# Nanobody substitutions against UPF0102 protein JSR17_00070

The target is UPF0102 protein JSR17_00070, from Pseudomonadota.

Target sequence: MFKEPPFSPKPTHLEGKKQSPTQSKGHFAETLALEYLQKNGLKYITRQFSCKMGEIDLIMQDINEVVFVEVRSLTNPQYGEPFETITYGKQRKILRTARYFLHCYPWTNEYSARIDVVSISGNQLNPKITWIPNAFGVE

Starting nanobody, numbered sequentially along the chain: QVQLQESGGGLVQPGGSLRLSCAASGSISSLNFMGWYRQPPGKQREWVATIFDSGNTLYADSVKGRFAISRDNAKNTVYLQMNDLKPEDTAVYYCNAVRGGDQSWGQGTQVTVSS

Predicted starting complex, target first:
């Protein structure tokens, strides 16, 4: 029996555009997130799906769910910020891209869907991974 | 823009086998996934099989256990091995490639299963 996650407020109240850079650090964090999710039983489908609506970092499968994953790197040496939350605008882009994916590819018709966030913090030698299933959107 | 060319279609008796090939004009390793669709006579195009960049595969229920999708990244080619063919498998088979929101389609290859 699937358990619903506890009811909690959304992690961000910040309005504004926040773009995750696609860099070597982003690729490293994405690989760590992928390996972590696979160890937790999710099956890898694809990565870096990008269209006019937006971009999805990882797409995974959990039994009968398509899991759209946003990967966040929370290191701050270049930006000076300790942590960032996902803006409302970014959430909307992720949701639109996920819906586009589900509409366009018929093999998804038998699946439900969810949005997860995986945050990578700390340094590359001792990364800390935080996984937030069903991070936003009600499905 | 990836261009796709299917080959390997033909006429076969029920219970027979065919292997379809889909050659891509560029590297298939950068694609999110590739797959096969088919359009039976007088019907809408329907999904058959998908192979993801992860290497994992999915099949429509009607072909599971009989068809196998595979790829060769060095040859930029995706294959559909079709075994135990049935008259209802008669269709034009199309190769599909997906990179982001962009889809590419081949011209199609006819498969006819008739006694």
């Amino acid at each position: 029996m699937f358990k619903e996650p506890p009811f909690s407020p959304k992690p961000t109240h910040l309005e504004g555009k926040k773009q995750s850079p696609t860099q070597s650090k982003g690729h490293f964090a994405e690989t760590l997130a992928l390996e972590y999710l696979q160890k937790n039983g999710l099956k890898y489908i694809t990565r870096q799906f990008s269209c006019k609506m937006g971009e999805i970092d990882l797409i995974m499968q959990d039994i009968n769910e398509v899991v759209f994953v946003e990967v966040r790197s929370l290191t701050n040496p270049q930006y000076g910020e300790p942590f960032e939350t996902i803006t409302y605008g970014k959430q909307r882009k992720i949701l639109r891209t996920a819906r586009y994916f589900l509409h366009c590819y018929p093999w998804t018709n038998e699946y439900s869907a969810r949005i997860d966030v995986v945050s990578i913090s700390g340094n590359q030698l001792n990364p800390k991974i935080t996984w937030i299933p069903n991070a936003f959107g009600v499905e | 823009q990836v261009q796709l060319q299917e080959s390997g279609g033909g006429l076969v008796q029920p219970g027979g086998s065919l292997r379809l090939s889909c050659a891509a004009s560029g590297s298939i390793s950068s694609l999110n996934f590739m797959g096969w669709y088919r359009q039976p006579p007088g019907k809408q195009r329907e999904w058959v099989a998908t192979i993801f960049d992860s290497g994992n595969t999915l099949y429509a229920d009607s072909v599971k256990g009989r068809f196998a999708i595979s790829r060769d990244n060095a040859k930029n080619t995706v294959y559909l091995q079709m075994n135990d063919l049935k008259p209802e498998d008669t269709a034009v088979y199309y190769c599909n490639a997906v990179r982001g929101g962009d889809q590419s389609w081949g011209q199609g290859t006819q498969v006819t299963v008739s006694s």

Every structure and outcome here is computed, and none has been confirmed by experiment.

## CDR2 at W107 and the Y44–T46 strand

What is the best estimate of how L58K affects binding to the target?

It weakens binding greatly, by this estimate. The binder's L58, in CDR2, packs against W107 on a target helix. Lysine replaces that branched, hydrophobic side chain with a flexible, charged one. The mutant has no reliable pose, so its contacts cannot explain the loss. The starting nanobody remains the working design.

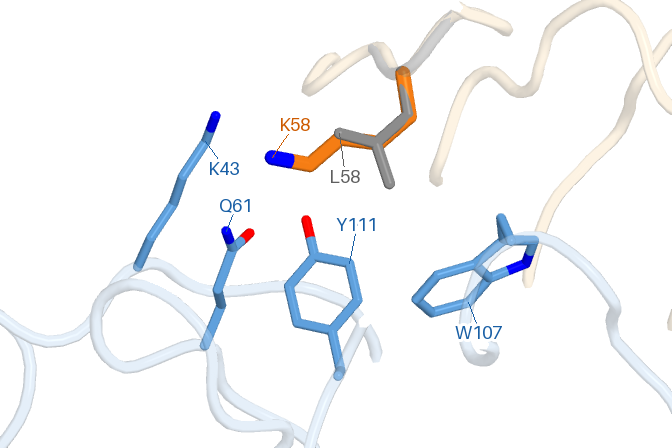
L58K overlaid on the earlier pose near target K43, Q61, W107 and Y111, with the old side chain gray, the new one orange and target residues blue. Only one of the repeated predictions is pictured each time, with dashes for its possible hydrogen bonds; a bond that most other predictions lack is treated as absent in the text.

Is the S54I mutant predicted to be a stronger or weaker binder than the working design?

Much weaker. The binder's S54, also in CDR2, packs against the target's Y44 and I45 and hydrogen-bonds to their backbone. Isoleucine is bulkier and has no hydroxyl, which probably suits this close, polar contact poorly. The model cannot place the mutant with confidence, and serine stays.

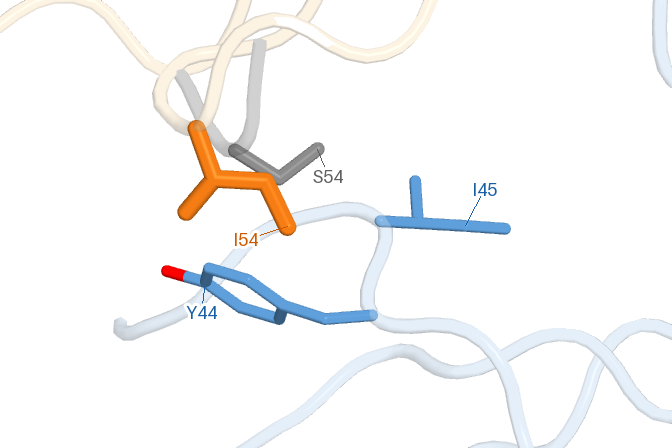
S54I overlaid on the earlier pose, with target Y44 and I45.

Is D53E predicted to be a gain-of-affinity substitution?

No, modelled affinity falls sharply. The binder's D53 hydrogen-bonds to the target's Y44 and T46 and rests against T46. Glutamate keeps the charge but adds a carbon, and no dependable pose emerges. The likely lesson is that reach matters here, since an acidic group alone is not enough. Aspartate stays.

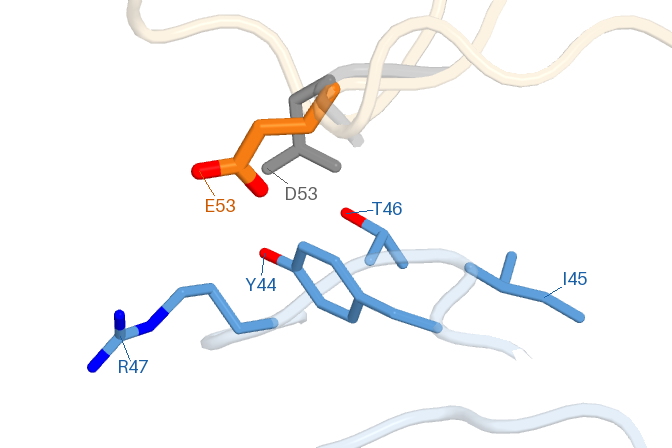
D53E overlaid on the earlier pose, with target Y44, I45, T46 and R47.

## CDR1 at T46 and R47, and CDR2 beside W107

In the computational model, does N32K tighten or loosen the complex?

It loosens the complex greatly. The binder's N32, in CDR1, lies against the target's T46, hydrogen-bonds to it through both backbone and side chain, and also bonds to the backbone of R47. Asparagine's short amide can both donate and accept hydrogen bonds, whereas lysine's longer side chain can only donate. That may be why the mutant's placement is uncertain. It is dropped.

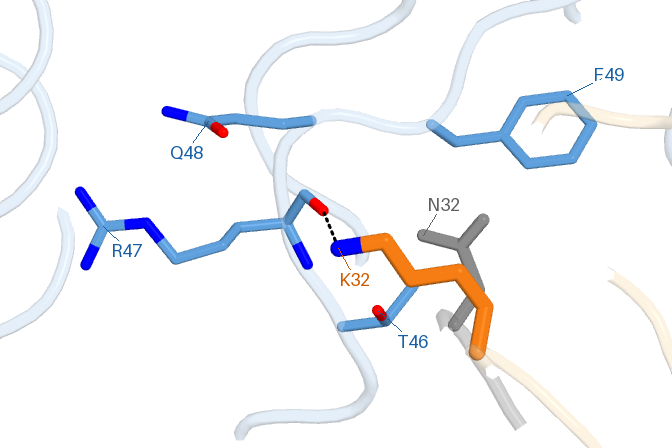
N32K with target T46, R47, Q48 and F49.

Is T50D estimated to strengthen, weaken or preserve binding?

It weakens binding markedly, by this estimate. The binder's T50, in CDR2, only grazes the target's W107, yet the mutant has no trustworthy pose. So light a contact does not explain the loss, though a charge partly buried beside the tryptophan could be costly. Threonine stays.

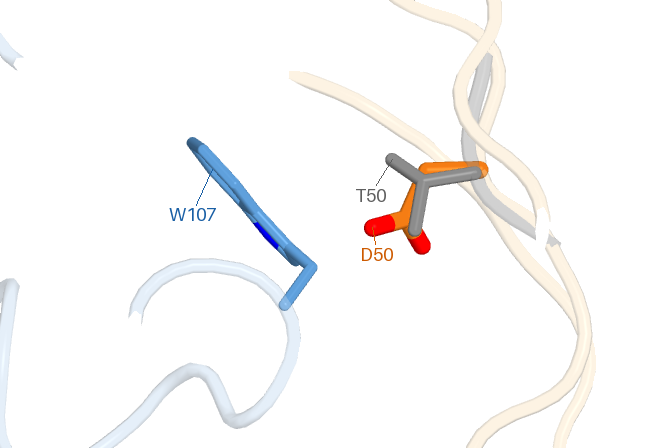
T50D overlaid on the earlier pose, with target W107.

Does the model make the N32I mutant a stronger or weaker binder than the working design?

Far weaker, with no settled pose. Isoleucine is close to asparagine in size, but its side chain cannot hydrogen-bond to the target's T46 or R47. Together with N32K, this suggests that the position needs a side chain that is both short and polar. The binder keeps N32.

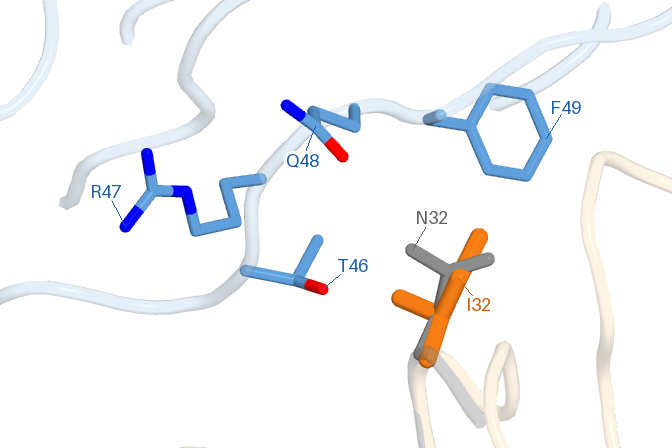
N32I overlaid on the earlier pose, with target T46, R47, Q48 and F49.

## CDR3 and CDR1 around S50, Y100 and Y105

Is G101R a gain-of-affinity substitution in the prediction?

No, predicted affinity drops steeply. The binder's G101, in CDR3, forms a backbone-to-backbone hydrogen bond with the target's S50, and its backbone also bonds to the target's Y100. Glycine's lack of a side chain probably allows this close approach, which arginine could obstruct. The mutant finds no convincing position and is discarded.

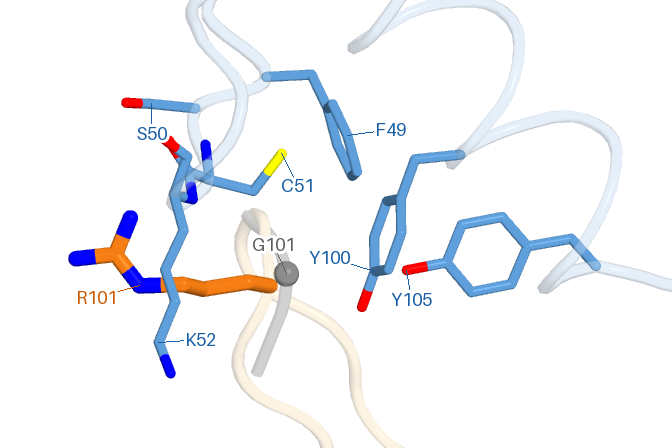
G101R overlaid on the earlier pose, with target F49, S50, C51, K52, Y100 and Y105.

Does G100P tighten or loosen the modelled complex?

It loosens it severely. The binder's G100 hydrogen-bonds through its backbone to the target's Y105. Proline restricts the backbone and removes its amide hydrogen, so it may prevent CDR3 from taking the shape that glycine allows. No reliable pose remains, and glycine stays.

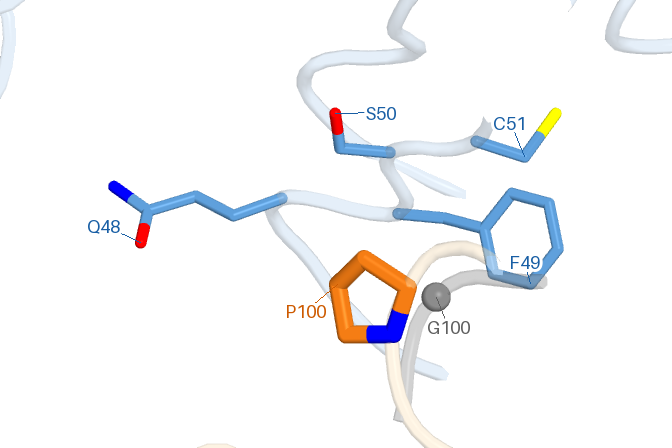
G100P overlaid on the earlier pose, with target Q48, F49, S50 and C51.

What does the model estimate that F33P does to binding?

It weakens binding greatly, by this estimate. The binder's F33, in CDR1, packs against two target aromatics, F101 and Y105. Proline lacks the broad, flat ring that probably suits this patch, and it may also distort the loop. The model is unsure where the mutant sits, and F33 is retained.

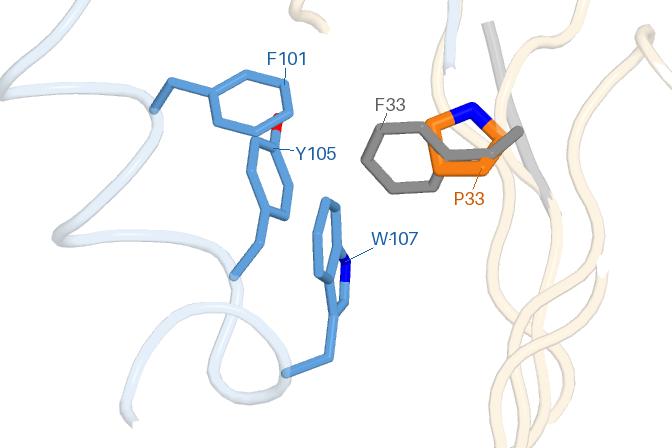
F33P overlaid on the earlier pose, with target F101, Y105 and W107.

## The CDR loops from Y44 and Q61 to the aromatic patch

Is the N56L mutant computed to be a stronger or weaker binder than the working design?

Stronger. The binder's N56, in CDR2, hydrogen-bonds to the backbone of the target's Y44. Leucine gives up that bond and only brushes the target's Y44, I45 and Q61, while the nanobody shifts its pose. These light contacts do not account for the gain, which may come from the new seating as a whole. The N56L mutant becomes the working design.

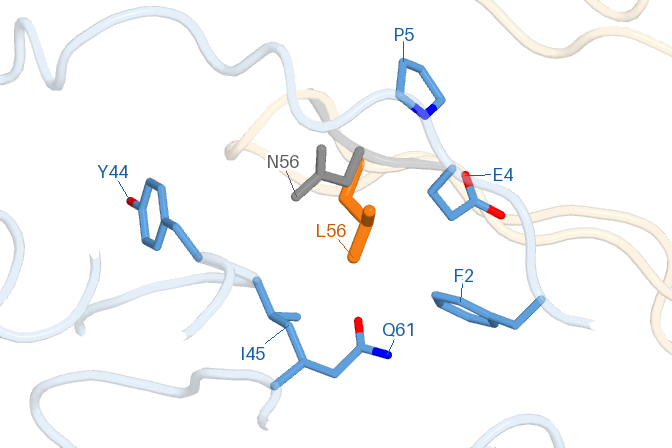
N56L, with the earlier binder overlaid on the mutant's pose, near target F2, E4, P5, Y44, I45 and Q61.

Is F33M expected to be a gain-of-affinity substitution?

No, it greatly reduces predicted affinity and leaves the pose in doubt. Methionine is hydrophobic and fairly large, but it is flexible and has no ring to lay against the target's F101 and Y105. With F33P, this points to a need for aromatic shape beyond simple hydrophobicity. The binder keeps F33.

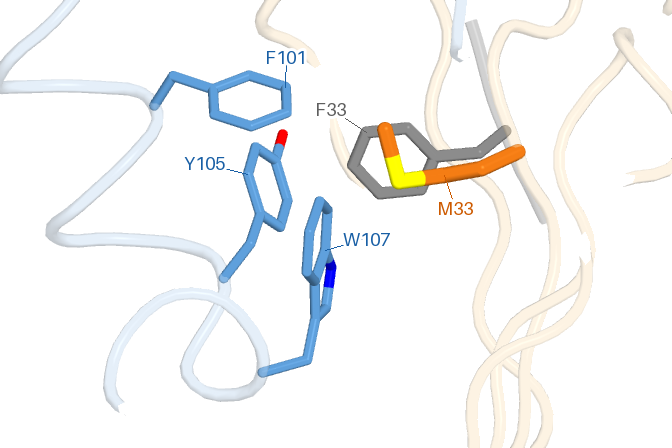
F33M with target F101, Y105 and W107.

In the model, does Y59F tighten or loosen the complex?

Neither; the modelled complex is about as tight as before. Position 59, in the binder's CDR2, makes no consistent contact with the target as either tyrosine or phenylalanine, so the hydroxyl appears to matter little. The substitution is not carried forward.

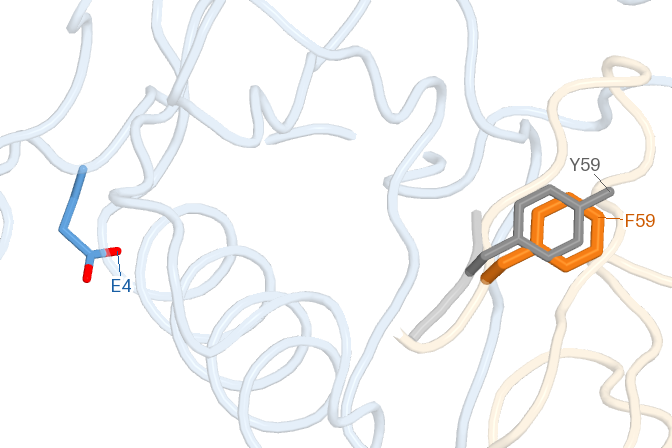
Y59F with target E4.

By the model's estimate, does F52Y strengthen, weaken or preserve binding?

It weakens predicted binding sharply. The binder's F52, in CDR2, packs against both I45 on the target's strand and W107 on its helix. Tyrosine adds only a hydroxyl, yet the mutant cannot be placed reliably. This hydrophobic site probably has no room or hydrogen-bond partner for it, and phenylalanine stays.

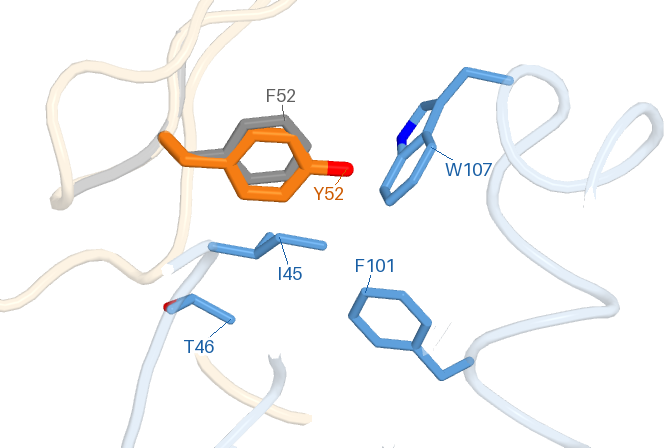
F52Y overlaid on the earlier pose, with target I45, T46, F101 and W107.

Is the G100N mutant modelled as a stronger or weaker binder than the working design?

Far weaker, with no credible pose. Unlike proline, asparagine keeps the amide hydrogen and tolerates many backbone shapes, so it could in principle preserve the binder's bond to the target's Y105. The two losses suggest that this part of CDR3 needs glycine's small size or full flexibility. The binder keeps G100.

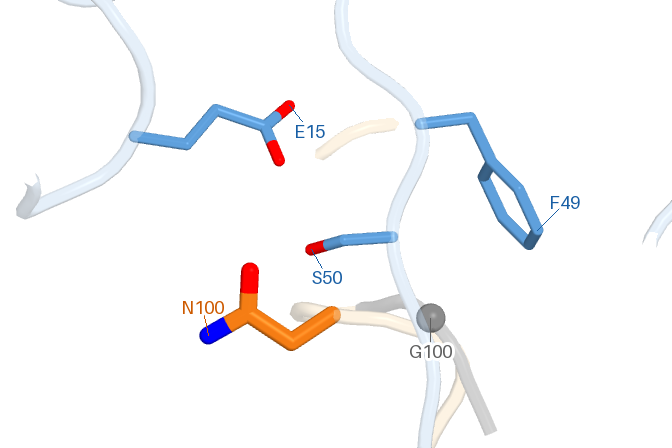
G100N with target E15, F49 and S50.

Is L58K predicted to be a gain-of-affinity substitution in the present working design?

Yes, predicted affinity improves greatly. Like the leucine it replaces, the binder's K58 packs against the target's W107, but it also hydrogen-bonds to the target's Q61 and Y111, and the pose shifts again. Lysine's hydrocarbon stem can lie along a ring while its amine reaches polar partners. The same substitution caused a large predicted loss in the starting nanobody, and the two backgrounds differ only by N56L. Perhaps the seating that comes with L56 lets lysine reach those partners. This mutant becomes the working design.

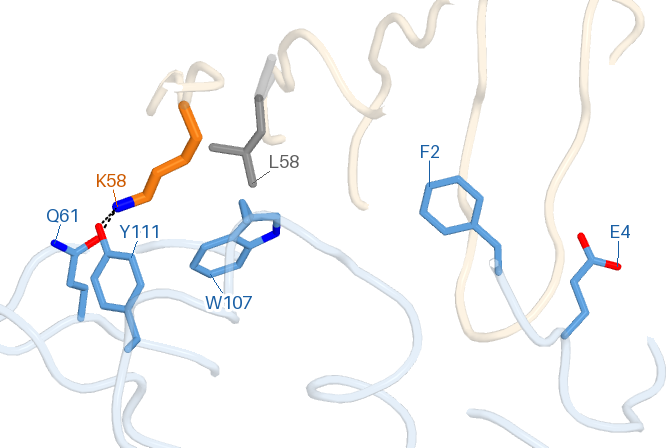
L58K with target F2, E4, Q61, W107 and Y111.

## The whole interface

The best design overall carries N56L and L58K. It is predicted to bind far better than the starting nanobody, with moderate confidence in the modelled interface.

Final sequence: QVQLQESGGGLVQPGGSLRLSCAASGSISSLNFMGWYRQPPGKQREWVATIFDSGLTKYADSVKGRFAISRDNAKNTVYLQMNDLKPEDTAVYYCNAVRGGDQSWGQGTQVTVSS

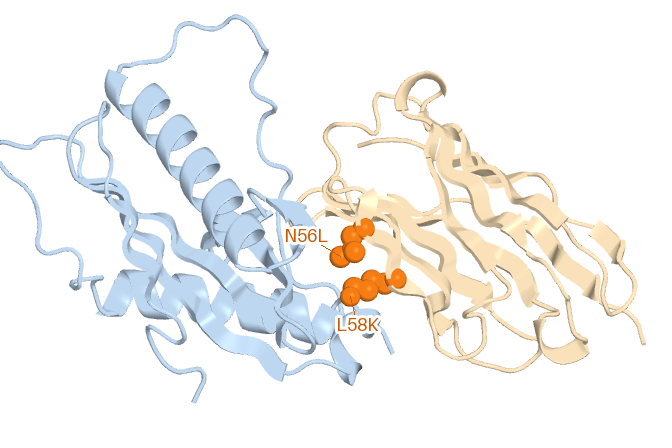
The final complex, with the target pale blue, the binder pale orange and the side chains that differ from the start as orange spheres.

What do the predictions favor in a binder for this target?

Along the target's Y44–R47 stretch, they favor short polar side chains: the binder's N32 bonds to T46 and R47, D53 to T46, and S54 to the backbone of Y44 and I45. In CDR3 they favor glycine at 100 and 101, with the backbone of G101 bonding to the target's S50 and Y100.

On the hydrophobic surface, they favor phenylalanine at binder position 33, against the target's F101 and Y105, and at 52, against I45 and W107. The binder's framework W47 also packs against the target's P106 and W107, and its V98 against Y105, though neither was varied. Nor was the binder's D61, which remains near the like-charged target E110.

The predictions argue against longer or nonpolar replacements at binder positions 32, 53 and 54, and against losing the aromatic ring at 33, adding a hydroxyl at 52, putting aspartate at 50 or replacing either of those glycines. They favor lysine at 58, against the target's W107 and bonded to Q61 and Y111, but only in the design that already has leucine at 56.